# A nanobody interface on a DUF397 domain-containing protein

The surface covered by the binder comprised the long N-terminal loop of a DUF397 domain-containing protein, a short helix with the loop that follows it, and two strands joined by a turn. The binder was a nanobody (VHH). All structures and binding effects were computed from modelled interfaces, and none was measured.

Target sequence: MTTIDGRVYNGMPASDLGEQGWESPWSGPNGGQCVQTKQLSDGRVALRQSTDPAGPALIYTPEAIAAFVAGVKRGLADHLAAG

Starting nanobody: ELQLVESGGGLVQAGGSLTVSCAASGSTISSYLMGWSRQAPGKERELVAEIYRSGKTLYADTVKGRFTISRDNAKNTLYLQMNSLKPEDTAMYYCAASRDVDVDDDDFDYWGQGTQVTVSG

The predicted pose of the binder on its target:
């Protein structure tokens, strides 16, 4: 198997990852700019803003995402939702 | 559904140039990761070049600097310009397309039937 190096990198155009596999189940009817996530086969997760699919994707390790999710469940990100 | 038809293959002398084309129908190629793969007799299929929706291009090390992938979205056609051809480039060249990109995904969703390129000398 020959691979082409550089297919997936932090900051790449999100549209280059394709349109399938992006999820945003937390988006409500009023969610215009949702965080969308796409899981990759090596365990990394891509994030994009749903209104900017041609904009950058942020690529995170499975460990970083696990830590973020655990922190959110503990309330450590509640200040981000404070109005 | 996307359909891909390659053309332009043939016999060329070593050091020569050749362009192969891939005419697409049923969908627009600008919506896909497009690529060229090749398979020589007795060898596994090898990814040669890719062009992303954004227009970014990537090449296998074996062809970098000699081959150029491009597309014409108005004609819905993908091209591979091959220069400085070597006998080792002899292969069936396949046009391919994928809706999704992943780290290790070298398996495209759509494939053409291939066009033969033979480099003599």
């Amino acid at each position: 198997m020959t691979t082409i190096d550089g297919r997936v990198y932090n900051g790449m155009p999100a549209s280059d990852l394709g349109e399938q596999g992006w999820e945003s189940p937390w988006s409500g009817p009023n969610g215009g700019q949702c965080v969308q996530t796409k899981q990759l086969s090596d365990g990394r997760v891509a994030l994009r803003q749903s209104t900017d699919p041609a904009g950058p994707a942020l690529i995170y390790t499975p460990e970083a995402i696990a830590a973020f999710v655990a922190g959110v469940k503990r309330g450590l990100a509640d200040h981000l939702a404070a109005g | 559904e996307l359909q891909l038809v390659e053309s332009g293959g043939g016999l060329v002398q070593a050091g020569g140039s050749l362009t192969v084309s891939c005419a697409a129908s049923g969908s627009t190629i600008s919506s896909y990761l497009m690529g060229w793969s090749r398979q020589a007799p007795g060898k596994e299929r090898e990814l040669v070049a890719e062009i992303y929706r954004s227009g970014k291009t990537l090449y296998a090390d074996t062809v970098k600097g000699r081959f150029t992938i491009s597309r014409d979205n108005a004609k819905n056609t993908l091209y591979l310009q091959m220069n400085s051809l070597k006998p080792e480039d002899t292969a069936m060249y396949y046009c391919a397309a994928s809706r999704d990109v992943d780290v290790d995904d070298d398996d495209f969703d759509y494939w053409g039937q291939g066009t033969q390129v033979t480099v003599s000398g």

Numbering is sequential along each chain and follows no antibody scheme. Each step mutated the best design so far, called the reference, and was compared with it.

## The CDR2 and CDR3 loops

Step 1 introduced R53L in CDR2. The starting nanobody could not be placed reliably on the target, so the arginine had no assignable contacts. With R53L, the binder was predicted to hold the target about as firmly. Its placement stayed uncertain, and exchanging a charge for a hydrophobic side chain showed no evident benefit.

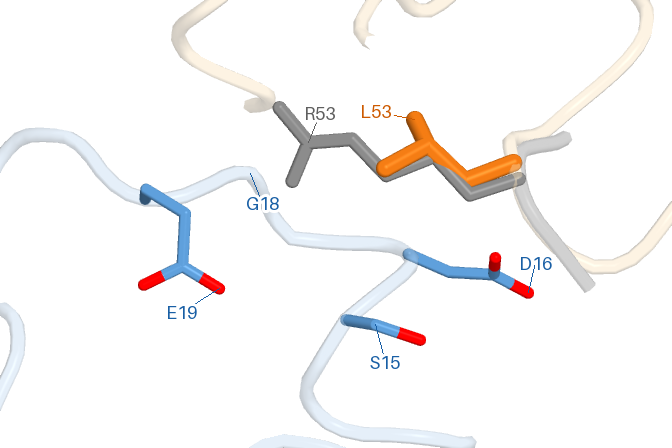
R53L near target S15, D16, G18 and E19, with the old side chain in gray, the new one in orange and target residues in blue. Each close-up shows one of several predicted models, with close polar atoms joined by dashes; some don't hold up in repeat predictions, and the text doesn't count them.

Step 2, D100Y, replaced a CDR3 aspartate whose partners were likewise unknown. If the binder carried this mutation, its complex was expected to form less readily. No dependable structure emerged to show whether the lost charge or the added bulk was responsible.

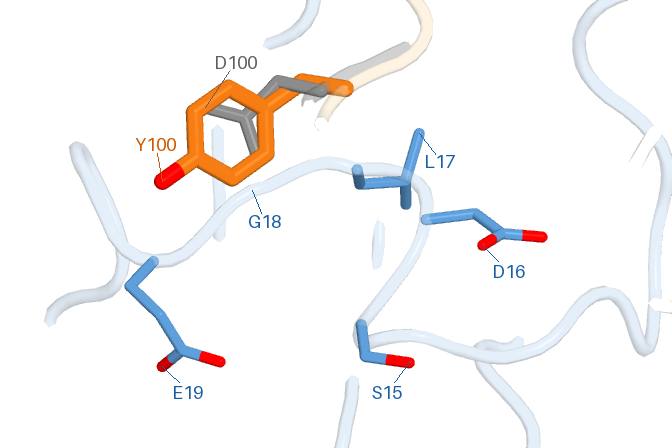
D100Y beside target residues S15 to E19, with the old binder laid onto the new pose.

Step 3, S54F, put an aromatic ring in place of a CDR2 serine with no established contacts. Put simply, it made the binder stick less tightly in the prediction. The binding geometry remained unresolved, so a shortage of room for the ring was only a conjecture.

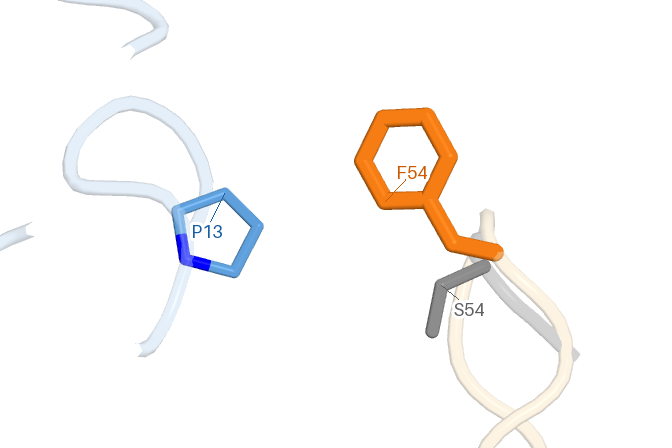
S54F near target P13, with the old binder laid onto the new pose.

Step 4 returned to binder R53, still without known partners, with R53N. The change was computed to be roughly neutral for binding. No defined complex appeared, and the similar results with leucine and asparagine suggested that the starting design depended little on this arginine.

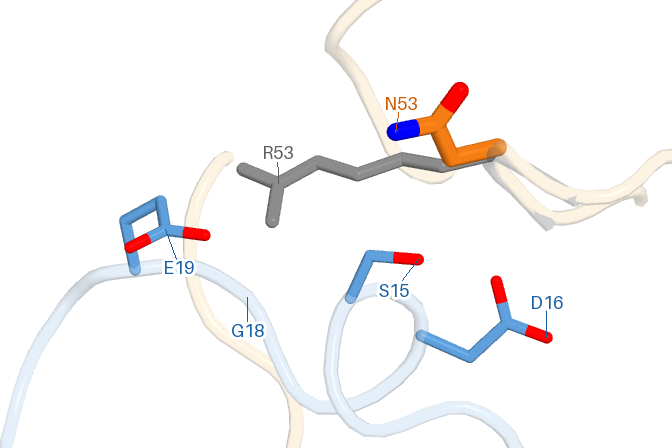
R53N with target S15, D16, G18 and E19.

Step 5, V103Q, exchanged a CDR3 valine of undetermined contacts for a longer, polar residue. With V103Q, the modelled binder held the target about as firmly as before. There were no reliable contacts to interpret, and the starting design remained the reference.

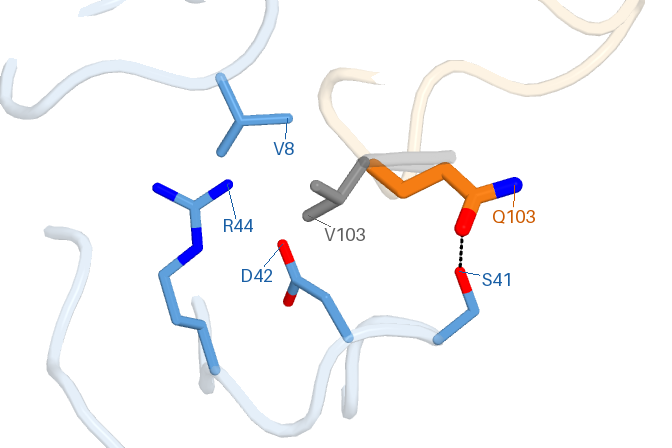
V103Q with target V8, S41, D42 and R44.

## CDR2 positions 50 and 52

Step 6, E50Q, removed a negative charge while nearly preserving the shape of the glutamate, whose contacts were unknown. If the binder underwent this mutation, its complex was predicted to form more readily. The nanobody now took up a defined position, with Q50 hydrogen-bonded to target R7 and lying against it. One inference was that a neutral amide cost less to bury than a carboxylate, particularly in a binder with so acidic a CDR3. E50Q was carried forward.

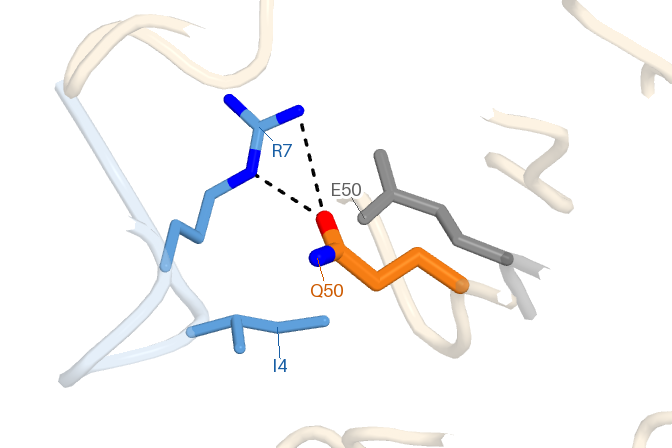
E50Q with target I4 and R7.

Step 7 introduced Y52H. In the new reference, binder Y52 hydrogen-bonded to the backbone of target R7 and rested against R7, M12 and D16. In short, Y52H made the binder stick far less tightly in the model. The defined placement was lost, perhaps because the smaller ring could not both fill the site and reach the backbone.

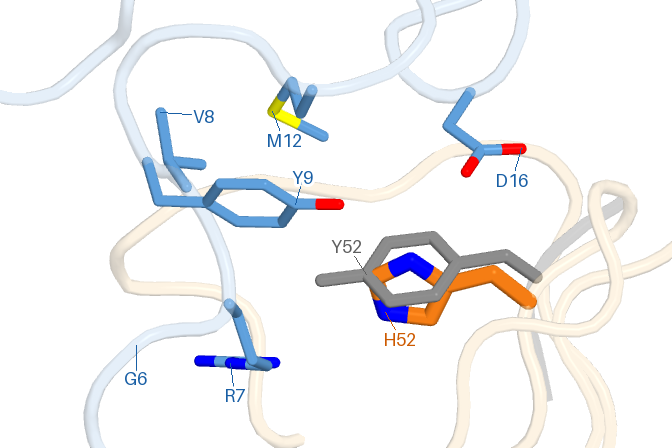
Y52H among target G6 to Y9, M12 and D16.

Step 8, Y52R, replaced the same tyrosine, with its contacts to target R7, M12 and D16, by a long cationic side chain. The change was predicted to hurt binding severely. The nanobody could no longer be positioned with confidence, and loss of the ring and repulsion from target R7 were both plausible causes.

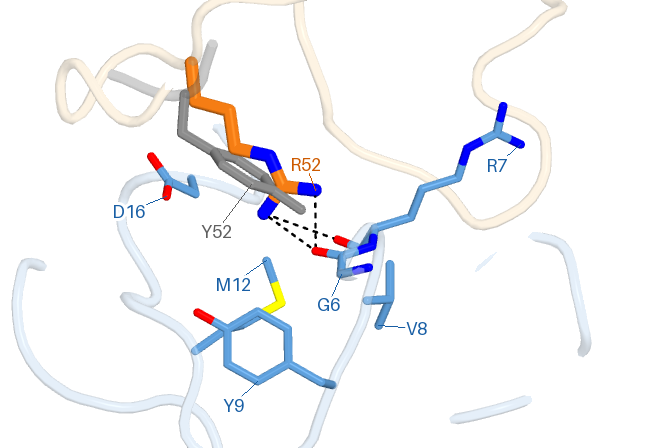
Y52R among target G6 to Y9, M12 and D16.

Step 9, Y52W, put a larger aromatic group where the tyrosine had met those three target residues. With Y52W, the binder was expected to hold the target less firmly, although the loss was smaller than with histidine or arginine. Its contacts were uncertain. The indole may have retained some packing while failing to reproduce the tyrosine's hydrogen bond.

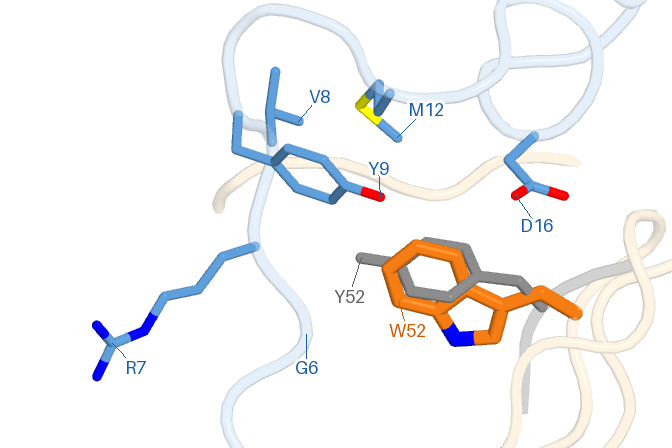
Y52W among target G6 to Y9, M12 and D16.

Step 10, Y52K, exchanged the ring beside target R7 and M12 for a flexible chain ending in an amine. If the binder carried this lysine, its complex was computed to form far less readily. No reliable arrangement was found. As with arginine, a positive charge probably suited this site poorly, and the reference kept Y52.

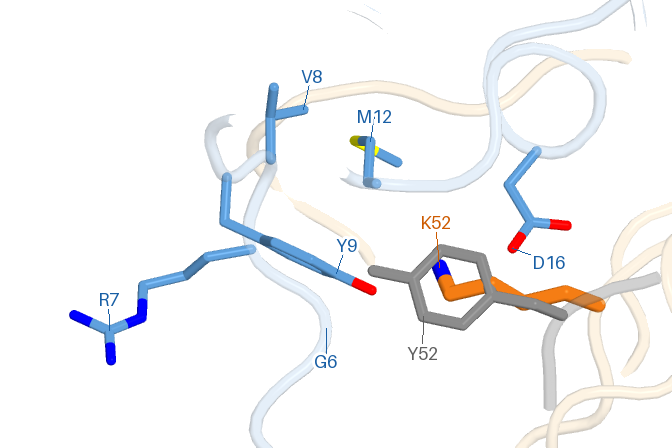
Y52K among target G6 to Y9, M12 and D16.

## Along the target's helix and N-terminal loop

Step 11 combined L33M/R53K/D102L, one mutation in each CDR. Binder L33 had only grazed target R7, and binder R53 had formed a salt bridge with target E19. Binder D102 had made a backbone hydrogen bond to target R7, lain against L40 and S41, and hydrogen-bonded to the backbone and side chain of S41. Put simply, the combination made the modelled binder stick more tightly, and it became the reference.

Binder M33 now rested on target D16, while K53 kept the bridge to E19 and added a backbone hydrogen bond to D16. Binder L102 only brushed target R7 and V8. Elsewhere in CDR3, D105 gained a salt bridge with target R7, while D100 lost its contacts with target Q20 and V101 left target D16. The new helix contacts and rearranged loop may have outweighed the losses, but no single mutation could be credited.

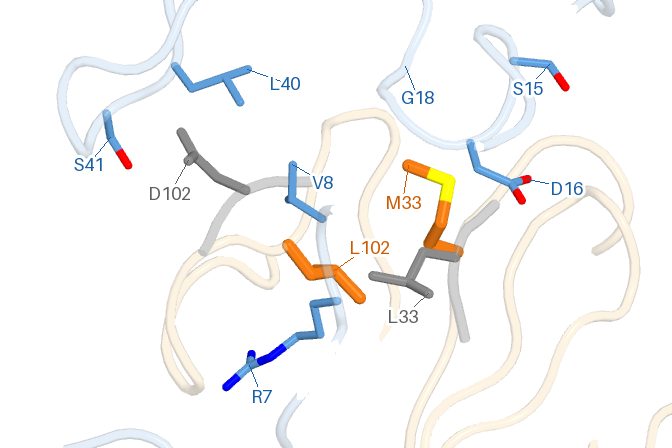
D102L and L33M with target R7, V8, S15, D16, G18, L40 and S41.

Step 12, M33R, replaced the CDR1 methionine that lay against target D16. The change greatly hurt predicted binding and left no trustworthy placement. Although arginine could in principle pair with the aspartate, its bulky, strongly hydrated tip may have been hard to accommodate where leucine and methionine had fitted.

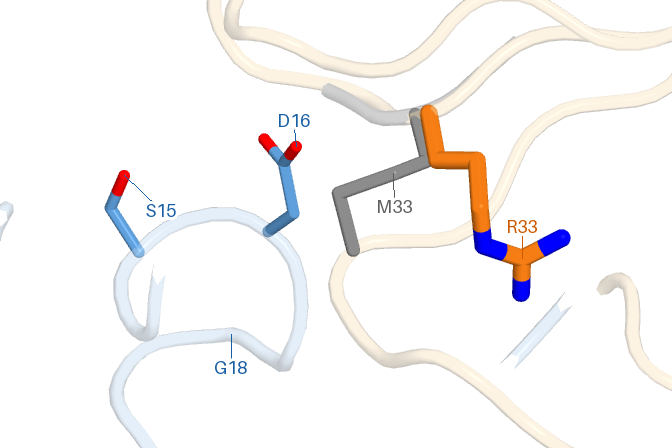
M33R with target S15, D16 and G18.

Step 13, Q50H, altered the CDR2 glutamine, which by then simply leaned on target R7. With Q50H, the binder was predicted to hold the target more firmly, and the mutation was retained. The histidine itself made only a glancing contact with target I4, which did not explain the gain. In CDR3, however, V103 came to rest on target V8 and D104 hydrogen-bonded to target S41. Binder D105 gave up its contacts with target T2 and T3 and gained a backbone hydrogen bond to R7. The benefit was therefore probably indirect, with a largely uncharged residue at position 50 allowing CDR3 to settle differently.

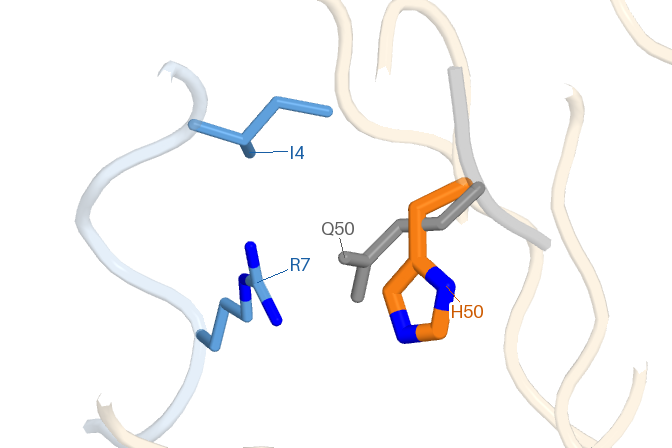
Q50H with target I4 and R7.

## CDR3 and the adjoining CDR2 surface

Step 14 combined Y52H/K53Y/L102D. Binder Y52 had engaged target R7, M12 and D16, binder K53 had bonded to target D16 and E19, and the backbone of binder L102 had hydrogen-bonded to target R7. If the binder underwent all three mutations, its complex was expected to form far less readily. No new contacts could be assigned. Y52H was a likely contributor, given its effect alone in step 7, but the roles of the other two could not be separated.

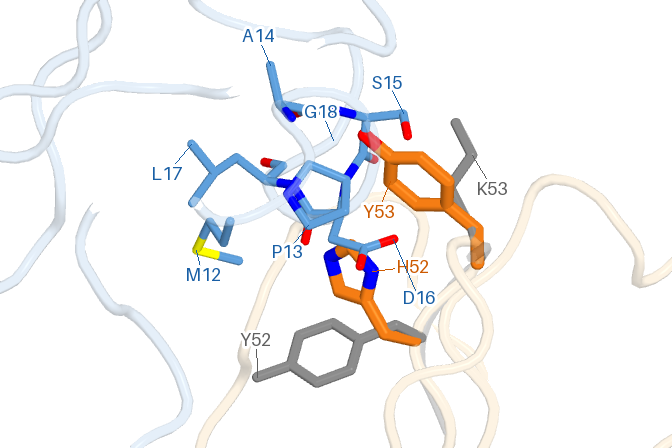
Y52H and K53Y beside target residues M12 to G18, with the variant laid onto the earlier design's pose.

Step 15 combined H50E/D100G/V103A. Binder H50 had lightly touched target I4, binder D100 had formed a salt bridge with target K38, and binder V103 had sat against target V8 and D42. In short, these mutations made the binder stick far less tightly in the prediction.

Binder E50 contacted target I4 and formed a salt bridge with R7, whereas G100 merely skimmed target D16 to G18. Binder A103 kept target D42 and made a backbone hydrogen bond to S41. New contacts arose elsewhere with target S15, Q20 and R7, but binder M33, L47 and K53 lost their links to target D16, T3 and E19, respectively. Restoring the charge at position 50 and shortening two CDR3 side chains may each have contributed. The new salt bridge evidently did not compensate.

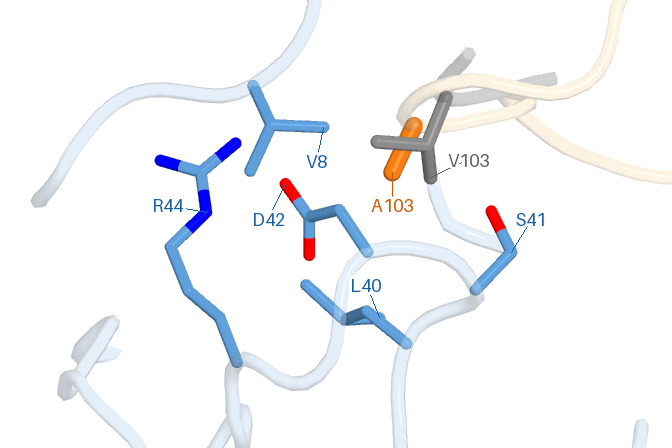
V103A with target V8, L40, S41, D42 and R44.

Step 16, R99S, shortened a CDR3 arginine that had made only marginal contact with target G18, E19 and Q20. The change was computed to be about neutral for binding. The serine hydrogen-bonded to target Q20, but such a bond may have gained little over bonding to water. The reference kept R99.

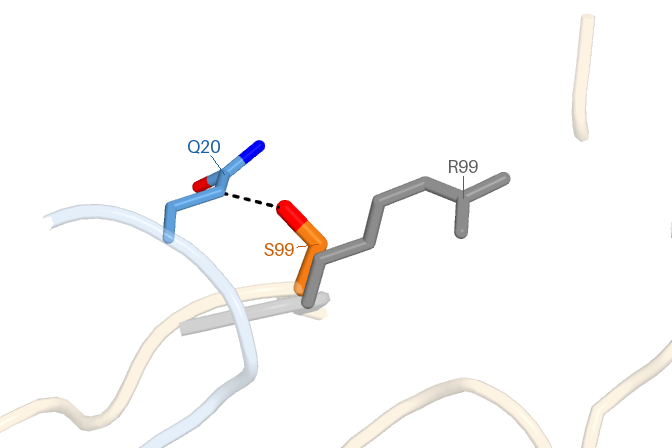
R99S with target Q20.

## The interface as a whole

The best design was that of step 13, which carried L33M/E50H/R53K/D102L relative to the start. It was predicted to bind far better than the starting nanobody, and its interface was modelled with moderate confidence.

Final nanobody: ELQLVESGGGLVQAGGSLTVSCAASGSTISSYMMGWSRQAPGKERELVAHIYKSGKTLYADTVKGRFTISRDNAKNTLYLQMNSLKPEDTAMYYCAASRDVLVDDDDFDYWGQGTQVTVSG

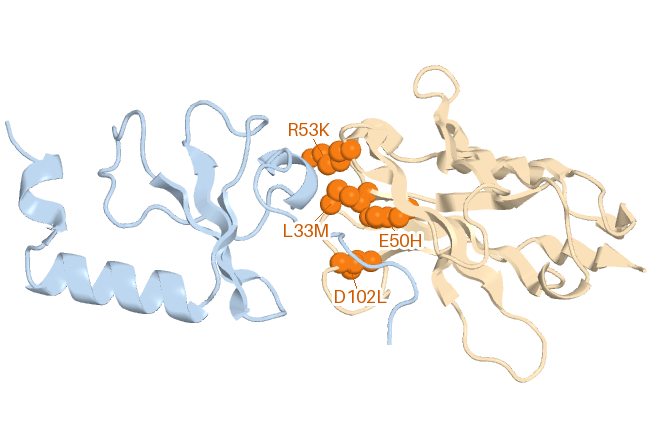
The whole final complex, with the target in pale blue, the binder in pale orange and side chains that differ from the start as orange spheres.

The predictions favored a binder that surrounded target R7 while also holding the helix at D16. Binder Y52 touched both and was the clearest requirement, since neither another ring nor a basic side chain could replace it. On the binder, position 50 did best with histidine, followed by glutamine and then glutamate. Methionine at 33 and lysine at 53 suited target D16 and E19, although they were gained only jointly with leucine at 102. A small polar serine at 54 hydrogen-bonded to target D16.

In CDR3, the favored design mixed acidic and aliphatic side chains. Binder D100 and D106 paired with target K38 and R7, binder D104 bonded to target S41, and the backbones of binder L102 and D105 engaged target R7. Binder V101 and V103 covered target L17 and V8. Binder E46, L47, L58 and A60 lined the target's N-terminal T3 and I4, although, like several of the CDR3 positions, they were never varied.

The predictions argued against replacing binder Y52, placing arginine at 33 or glutamate at 50, and, on the less certain evidence of the starting design, introducing large aromatic residues at 54 or 100.